The site on this DUF4250 domain-containing protein, from the Terrabacteria group, mixes two kinds of chemistry. A helical surface exposes phenylalanine and methionine side chains close to lysine, arginine and aspartate, so an antibody has to cover greasy patches while finding partners for charges of both signs.

Target: MDNNKLKTMDPFMLLSIVNMKLRDFYSNLDDYCEDIGVDKELLKERLLTVGYKYDGETNSFVSL

Starting antibody Fv: VH: QVQLLESGGGLVQPGGSLRLSCAASGFTFSDYDMSWVRQAPGKGLEWVSGIFAIGGPTYYADSVKGRFTISRDNSKNTLYLQMNSLRAEDTAVYYCARERGGVTTGDPGGYWGQGTLVTVSS VL: QSVLTQPPSASGTPGQRVTISCSGSSSKSGRYSFSWYQQLPGTAPKLLIYKNNNRPSGVPDRFSGSKSGTSASLAISGLQSEDEADYYCSASDIDDTLPVFGGGTKLTVL

Computed backbone of the complex, before any changes:
Amino acid sequence: MDNNKLKTMDPFMLLSIVNMKLRDFYSNLDDYCEDIGVDKELLKERLLTVGYKYDGETNSFVSL
Amino acid sequence: QVQLLESGGGLVQPGGSLRLSCAASGFTFSDYDMSWVRQAPGKGLEWVSGIFAIGGPTYYADSVKGRFTISRDNSKNTLYLQMNSLRAEDTAVYYCARERGGVTTGDPGGYWGQGTLVTVSS
Amino acid sequence: QSVLTQPPSASGTPGQRVTISCSGSSSKSGRYSFSWYQQLPGTAPKLLIYKNNNRPSGVPDRFSGSKSGTSASLAISGLQSEDEADYYCSASDIDDTLPVFGGGTKLTVL
């Protein structure tokens, strides 16, 4: 996963992979983005285009 | 209670096709990622394929890519595995599995059905 | 792809503590999230441990998991005859979507 894949990957595949990695490896979005080296705001913007927003209580992107 | 019931296994010749079904109940099927895992007789476990809950993206083990297709019908609470171009090495018990849910579900998942036997033999 | 190596067998007597190892290797990052499954004879596998050291509801606390580097360990304390089963580690690599299983360990309770 890198910033190029954030821009080009199918957004539902991106959503599903990110949620899986948050579930299994991280406690929050900041740690995921810092560790993987991806732009947090770019990721949030991509997933917002398909109606998903990060929820810190579930540690996942959830539908609006 | 969570229940997963596989069906559609049987005896088939090499090169043949088979479709497995998994009837799910006791949970909101559309909320969970699902997978197929297989176990050849007397052997260990192998992840075969998975399908995400949202949007329906799929992924496969290299040994089955191009031959197997995972799918789901959320209106019927059913998971499927279409197996084409079957080979002797595909002989196994095939388990339907519900993946772990998120933290807020409180249910870590890990539920498997009892499996259905696929035998590929001449 | 990741390869998980487990001893093919382990044994103990009732009341003892037994550990089962799982050694990972990978051409990728080698960053794993480990799970453990119990398979009783003639049954489907059951999840014992997820995310390295977490127990699902209903799994006794005498089952515990740990991770050290690219390796994992399942510990069973207060061993009971019903613990006789096959035990599989499974790992998700952070760079992969499909997880992998170890070869399994047959635990015999003497």
């Amino acid at each position: 996963m890198d910033n190029n894949k954030l821009k080009t990957m199918d957004p539902f595949m991106l959503l599903s992979i990110v949620n899986m990695k948050l579930r299994d490896f991280y406690s929050n979005l900041d740690d995921y983005c810092e560790d993987i080296g991806v732009d947090k705001e770019l990721l949030k913007e991509r997933l917002l285009t398909v109606g998903y927003k990060y929820d810190g209580e579930t540690n996942s992107f959830v539908s609006l | 209670q969570v229940q997963l019931l596989e069906s559609g296994g049987g005896l088939v010749q090499p090169g043949g096709s088979l479709r497995l079904s998994c009837a799910a109940s006791g949970f909101t099927f559309s909320d969970y990622d699902m997978s197929w895992v297989r176990q050849a007789p007397g052997k260990g476990l192998e992840w075969v394929s998975g399908i995400f809950a949202i949007g329906g993206p799929t992924y496969y083990a290299d040994s089955v890519k191009g031959r197997f297709t995972i799918s789901r019908d959320n209106s019927k609470n059913t998971l499927y595995l279409q197996m084409n171009s079957l080979r002797a090495e595909d002989t196994a018990v095939y388990y339907c599995a519900r993946e772990r849910g998120g933290v807020t579900t409180g249910d870590p998942g890990g539920y498997w059905g009892q499996g259905t036997l696929v035998t590929v033999s001449s | 792809q990741s390869v998980l190596t487990q001893p093919p067998s382990a044994s103990g007597t009732p009341g003892q503590r037994v550990t089962i190892s799982c050694s990972g290797s990978s051409s990728k990052s080698g960053r794993y999230s480990f799970s453990w499954y119990q398979q009783l004879p003639g049954t489907a596998p059951k999840l014992l441990i997820y995310k390295n050291n977490n127990r699902p509801s209903g799994v006794p606390d005498r089952f515990s998991g740990s991770k050290s580097g690219t390796s994992a360990s399942l510990a069973i304390s207060g061993l009971q005859s019903e613990d006789e089963a096959d035990y599989y580690c499974s790992a998700s690599d952070i760079d992969d979507t499909l997880p992998v299983f170890g070869g399994g360990t047959k635990l015999t309770v003497l």

Structures and outcomes alike are computed, with each effect judged by comparing predicted interfaces rather than by experiment. Numbering is sequential along each chain. Antibody residues are marked heavy or light, and all others belong to the target. The reference is the best design so far, initially the starting antibody.

## Trial 1: heavy 104, light 97

Heavy Thr104→Lys with light Thr97→Ile gives a predicted gain, and the pair becomes the reference. Light Thr97 only grazed target Ile17 and Met20, whereas isoleucine rests against both. Heavy Lys104 keeps the threonine's contact with Thr58. A better hydrophobic match at light 97 is the likely explanation, though neither mutation is tested alone.

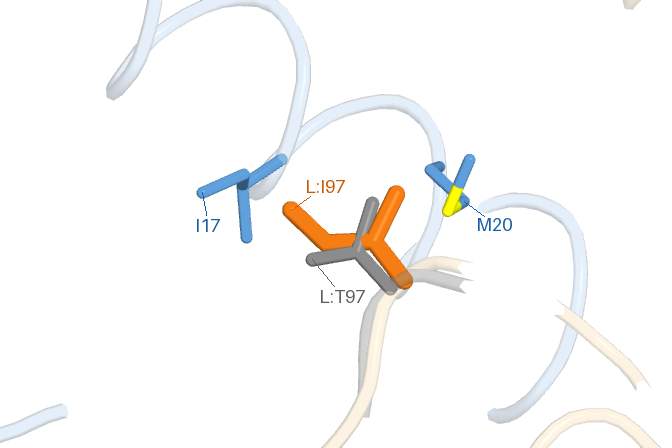
Light Thr97→Ile beside target Ile17 and Met20, with the old side chain gray, the new one orange and target residues blue. The close-ups each come from a single predicted structure, whose polar contacts are dashed; the discussion ignores those that don't recur across predictions.

## Trial 2: heavy 52 and 57

Heavy Phe52→Ser and Pro57→His are predicted to diminish binding sharply, so the reference stands. Heavy Phe52 lay across target Met13, Ser16 and Met20, and heavy Pro57 touched Met13. The mutant cannot be placed reliably, but two polar replacements plausibly leave the methionines without a nonpolar cover.

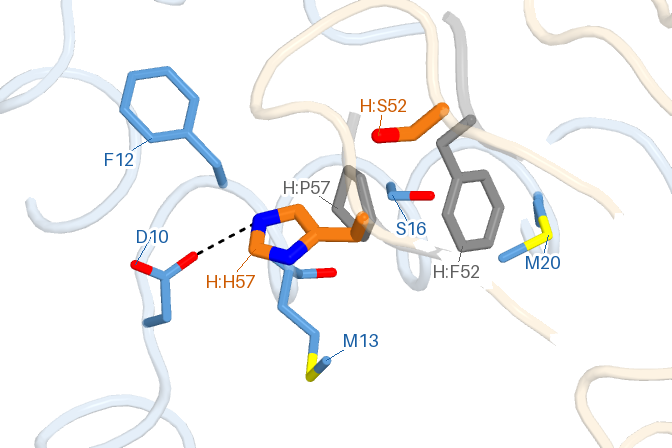
Heavy Pro57→His and Phe52→Ser with target Asp10, Phe12, Met13, Ser16 and Met20.

## Trial 3: heavy 100, light 51 and 92

Heavy Arg100→Val, light Lys51→Tyr and light Ser92→His are disfavored by the calculation and dropped. Valine keeps a backbone hydrogen bond to target Arg23 but cannot replace the arginine's salt bridge to Asp24. Light Tyr51 leans on Arg23 without the lysine's hydrogen bond to its backbone. Light His92 still bonds to Asp24, trading Phe25 for Met20. Removing two positive charges near Asp24 may be the main cost.

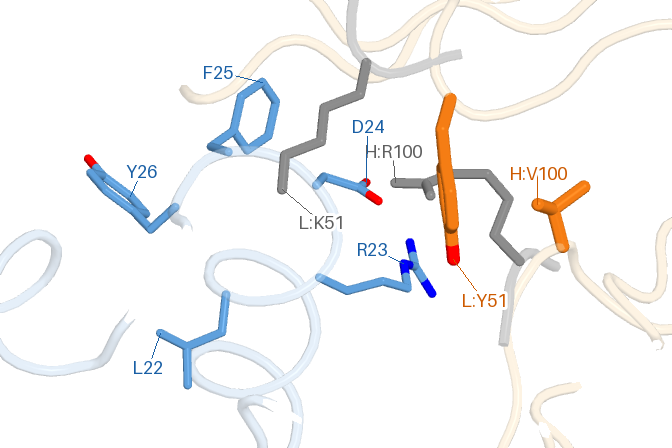
Light Lys51→Tyr and heavy Arg100→Val with target Leu22, Arg23, Asp24, Phe25 and Tyr26.

## Trial 4: heavy 57 and 103

With heavy Pro57→Ile and Val103→Pro, the antibody is predicted to bind worse, and neither is kept. Heavy Ile57 touches target Met13 as before, and heavy Pro103 adds contact with Thr58 and Val62. Heavy Ile54 gains a backbone hydrogen bond to Ser16, while heavy Arg100 loses one to Arg23. These exchanges offer no clear explanation.

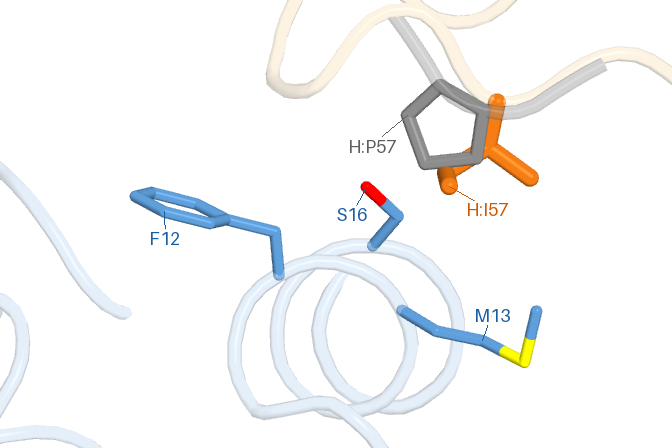
Heavy Pro57→Ile near target Phe12, Met13 and Ser16.

## Trial 5: light 31 and 51

Light Arg31→Glu plus Lys51→Tyr brings a large predicted loss and is set aside. Light Arg31 formed a salt bridge with target Asp35, and light Lys51 engaged Arg23 and Asp24. No dependable binding mode emerges, possibly because glutamate repels Asp35 while tyrosine removes another positive charge.

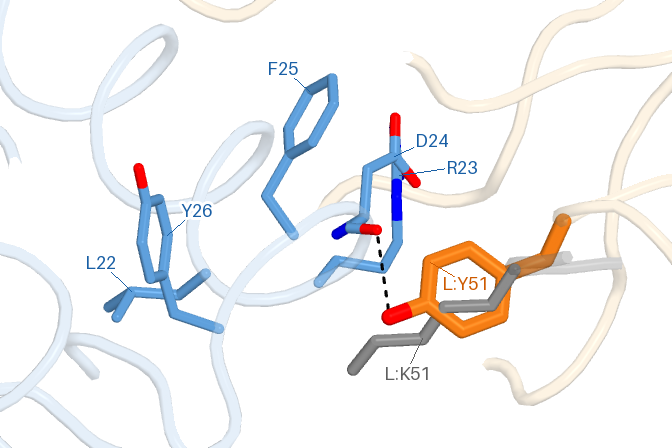
Light Lys51→Tyr with target Leu22, Arg23, Asp24, Phe25 and Tyr26.

## Trial 6: heavy 57, light 31 and 92

Heavy Pro57→Val, light Arg31→Lys and light Ser92→Ile are predicted to boost binding, and all enter the reference. Heavy Val57 reaches target Phe12 as well as Met13. Light Lys31 preserves the Asp35 salt bridge and adds contact with Phe25. Light Ile92 stays against Phe25 but gives up a hydrogen bond to Asp24, whose side chain now bonds to light Ser33. Together, they seem to extend nonpolar contact while keeping the charges paired.

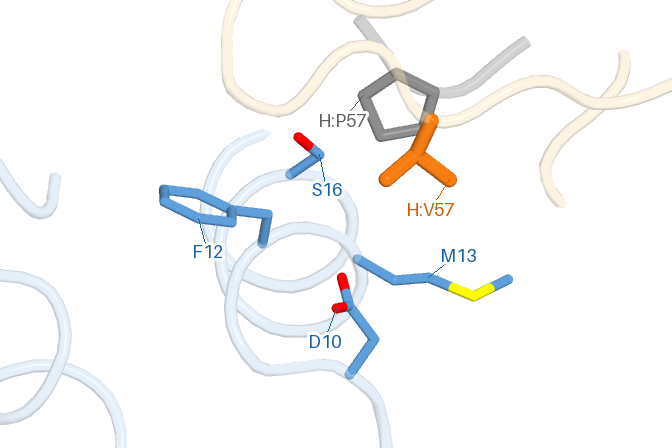
Heavy Pro57→Val beside target Asp10, Phe12, Met13 and Ser16.

## Trial 7: heavy 55, 101 and 102

Heavy Gly55→Thr, Gly101→Tyr and Gly102→Arg produce a predicted loss, leaving the reference unchanged. Heavy Thr55 meets target Phe12 and hydrogen-bonds to Ser16, heavy Arg102 reaches Asn19 and Ser60, and heavy Tyr101 only brushes Arg23. However, heavy Ile54 and Val57 both leave Phe12, suggesting that new contacts displace useful ones.

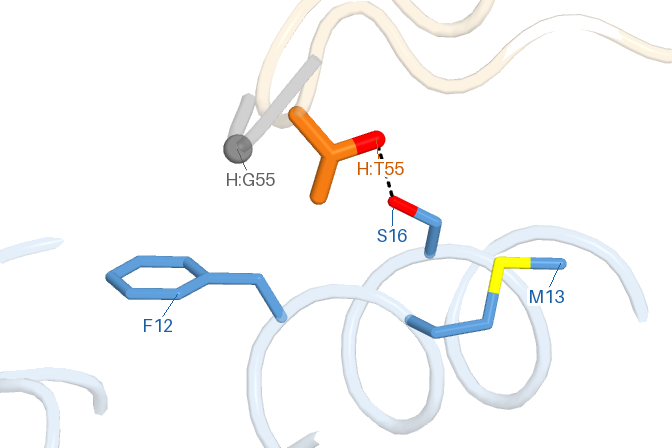
Heavy Gly55→Thr near target Phe12, Met13 and Ser16.

## Trial 8: heavy 100 and 101

Heavy Arg100→Leu with Gly101→Tyr is predicted to bind far worse and is discarded. Leucine makes no lasting contact, so the salt bridge to target Asp24 disappears, as does the hydrogen bond from light Ser33. Heavy Tyr101 now lies against Arg23 and Asp24, but its ring is probably a poor substitute for a complementary charge.

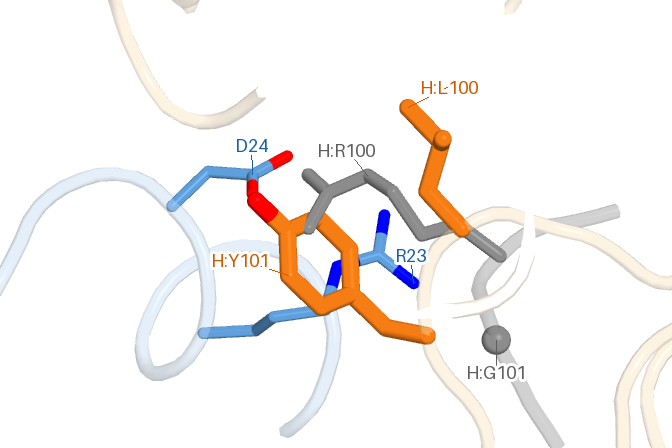
Heavy Arg100→Leu and Gly101→Tyr with target Arg23 and Asp24.

## Trial 9: heavy 55, 102 and 103

The calculation weighs heavy Gly55→Thr, Gly102→Arg and Val103→Pro and disfavors the set, so the reference holds. Heavy Thr55 contacts target Phe12, Leu15 and Ser16, heavy Pro103 touches Thr58, and heavy Arg102 finds no steady partner. Heavy Ile54 again loses Phe12, and light Ser33 loses its Asp24 bond, which may outweigh the additions.

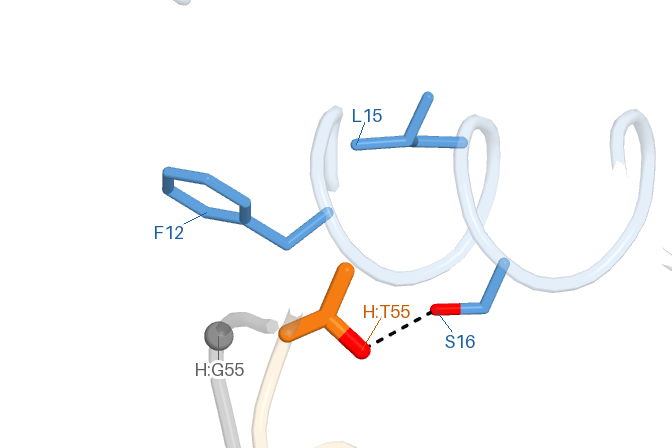
Heavy Gly55→Thr beside target Phe12, Leu15 and Ser16.

## Trial 10: heavy 54, 55 and 100

Heavy Ile54→Glu, Gly55→Val and Arg100→Ser are predicted to diminish binding and go no further. Glutamate hydrogen-bonds to target Tyr52 but abandons Phe12 and Leu15, although heavy Val55 picks up Phe12. Heavy Ser100 touches Arg23 without pairing with Asp24. Both a hydrophobic patch and a charge appear less well served.

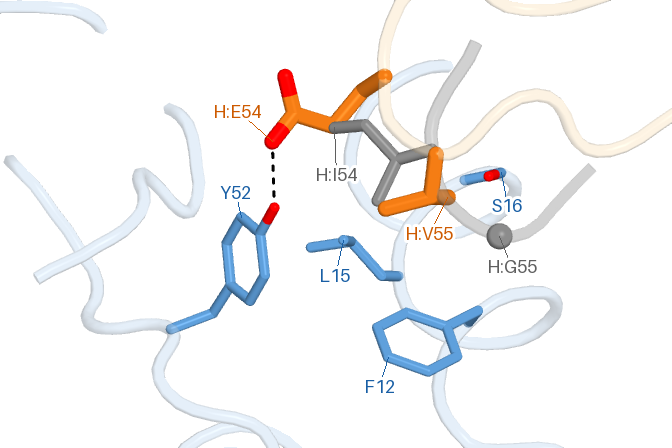
Heavy Ile54→Glu and Gly55→Val with target Phe12, Leu15, Ser16 and Tyr52.

## Trial 11: heavy 55 and 102

Pairing heavy Gly55→Thr with Gly102→Arg yields a predicted loss, and the reference stays. Heavy Thr55 again contacts target Phe12 and Ser16, while heavy Arg102 touches Ser60. Heavy Ile54 and Val57 both lose Phe12, so a side chain at heavy 55 may crowd its neighbors.

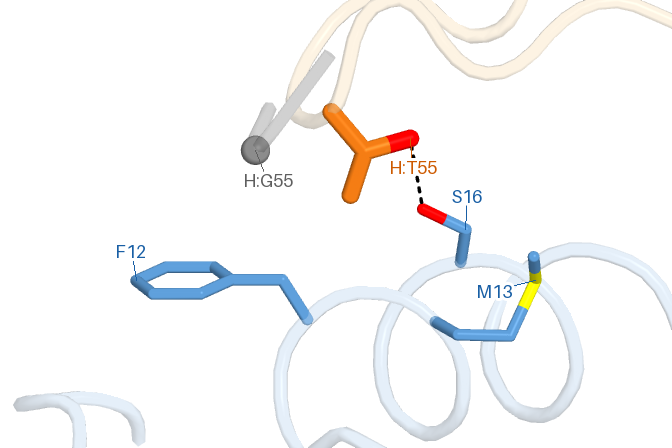
Heavy Gly55→Thr with target Phe12, Met13 and Ser16.

## Trial 12: heavy 101 and 103

Heavy Gly101→Tyr and Val103→Pro are disfavored by the calculation and left behind. Tyrosine merely skims target Arg23, as glycine did, and proline hardly reaches Thr58 and Ser60. Heavy Arg100 stops resting on Arg23, perhaps because the loop is now bulkier and stiffer.

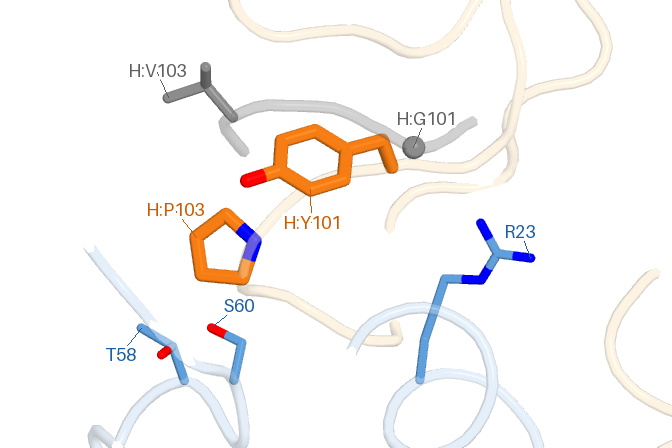
Heavy Gly101→Tyr and Val103→Pro near target Arg23, Thr58 and Ser60.

## Trial 13: heavy 102 and 103

A variant carrying heavy Gly102→Arg and Val103→Pro is predicted to bind worse and is not retained. The arginine has no stable partner, and the proline touches target Ser60. Light Ser33 loses its hydrogen bond to Asp24 and light Lys51 its contact there, suggesting that changes in this heavy loop can unsettle the light chain.

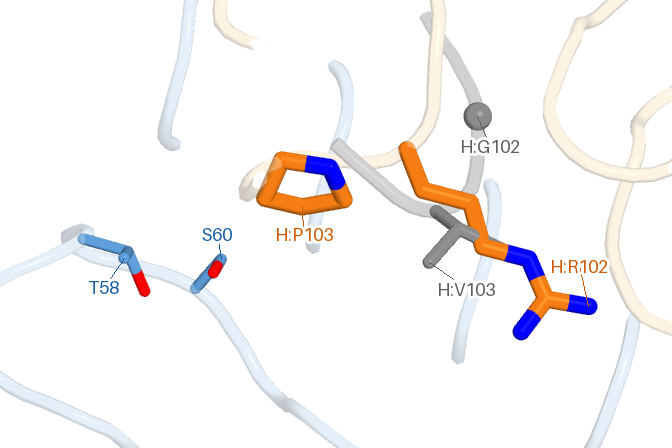
Heavy Val103→Pro and Gly102→Arg near target Thr58 and Ser60, with the old binder laid onto the new pose.

## Trial 14: heavy 54, light 94

Heavy Ile54→Asp and light Ile94→Val cause a steep predicted loss, so both isoleucines remain. Aspartate only grazes target Phe12 and Ser16, where isoleucine covered Phe12, Leu15 and Tyr52. The shorter light Val94 keeps Phe25 and a backbone bond to Lys21 but misses Tyr26. Hydrophobic contact shrinks on both chains, a likely cause.

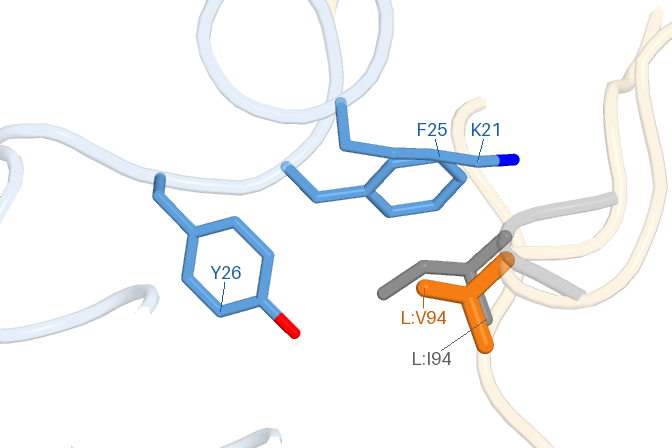
Light Ile94→Val with target Lys21, Phe25 and Tyr26.

## Trial 15: heavy 53 and 102

Heavy Ala53→Pro with Gly102→Arg gives a predicted gain and becomes the reference. Heavy Arg102 now lies along target Ser16 and Met20, hydrogen-bonding to Ser16 and, through its backbone, to Asn19, despite the like charge of Arg23 nearby. Heavy Phe52 gains Leu15, and heavy Tyr59 engages Met13 and Ser16. The light chain gives up its Asp35 salt bridge and backbone bonds to Lys21.

Heavy 53 makes no steady contact before or after. Since heavy Arg102 accompanied predicted losses in other combinations, the proline may reshape its own loop in a way that lets the arginine settle, though neither is tested alone.

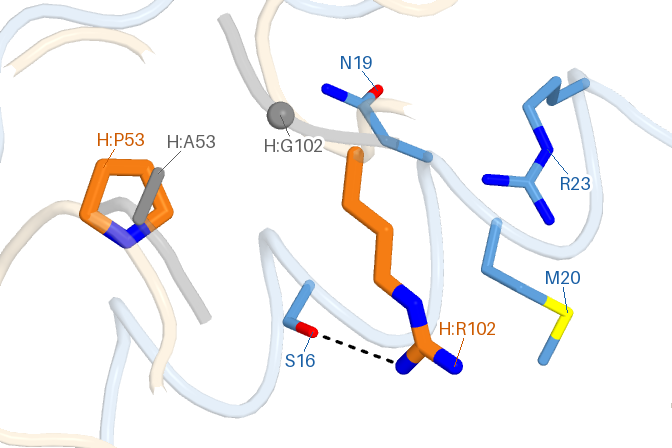
Heavy Gly102→Arg and Ala53→Pro with target Ser16, Asn19, Met20 and Arg23.

## What the target asks of a binder

The best design overall comes from trial 15 and has a confidently modelled interface. It carries heavy Pro53, Val57, Arg102 and Lys104 with light Lys31, Ile92 and Ile97, and is predicted to bind far better than the starting antibody.

Final design: VH: QVQLLESGGGLVQPGGSLRLSCAASGFTFSDYDMSWVRQAPGKGLEWVSGIFPIGGVTYYADSVKGRFTISRDNSKNTLYLQMNSLRAEDTAVYYCARERGRVKTGDPGGYWGQGTLVTVSS VL: QSVLTQPPSASGTPGQRVTISCSGSSSKSGKYSFSWYQQLPGTAPKLLIYKNNNRPSGVPDRFSGSKSGTSASLAISGLQSEDEADYYCSAIDIDDILPVFGGGTKLTVL

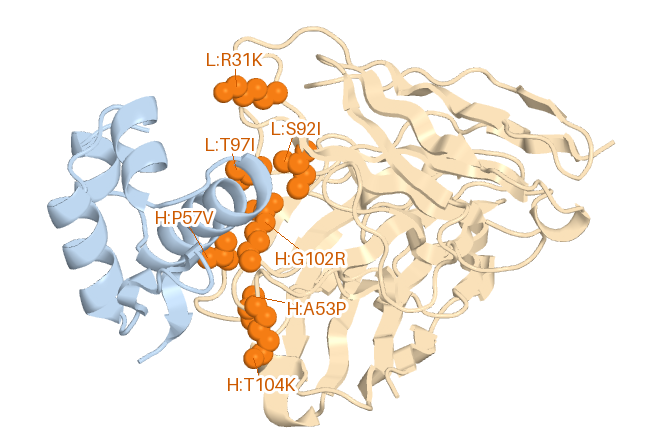
The whole final complex, with the target pale blue, the binder pale orange and side chains that differ from the start as orange spheres.

The predictions favor nonpolar cover on both chains. Heavy Phe52, Ile54 and Val57 span target Phe12, Met13, Leu15 and Tyr52, while light isoleucines at 92, 94 and 97 cover Ile17, Met20, Phe25 and Tyr26. Around target Arg23 and Asp24, they favor positive charges and hydrogen-bond donors: heavy Arg100, light Lys51 and light Ser33. Arginine at heavy 102 is favored only in the design with heavy Pro53.

Because every mutation came in company, the warnings apply to combinations. The calculation disfavors all those that put an acid at heavy 54, remove heavy Phe52, heavy Arg100 or light Lys51, enlarge heavy Gly55 or Gly101, or place proline at heavy 103. Extra contacts seem to count for little when they pull neighbors off target Phe12 or leave Asp24 without its partners.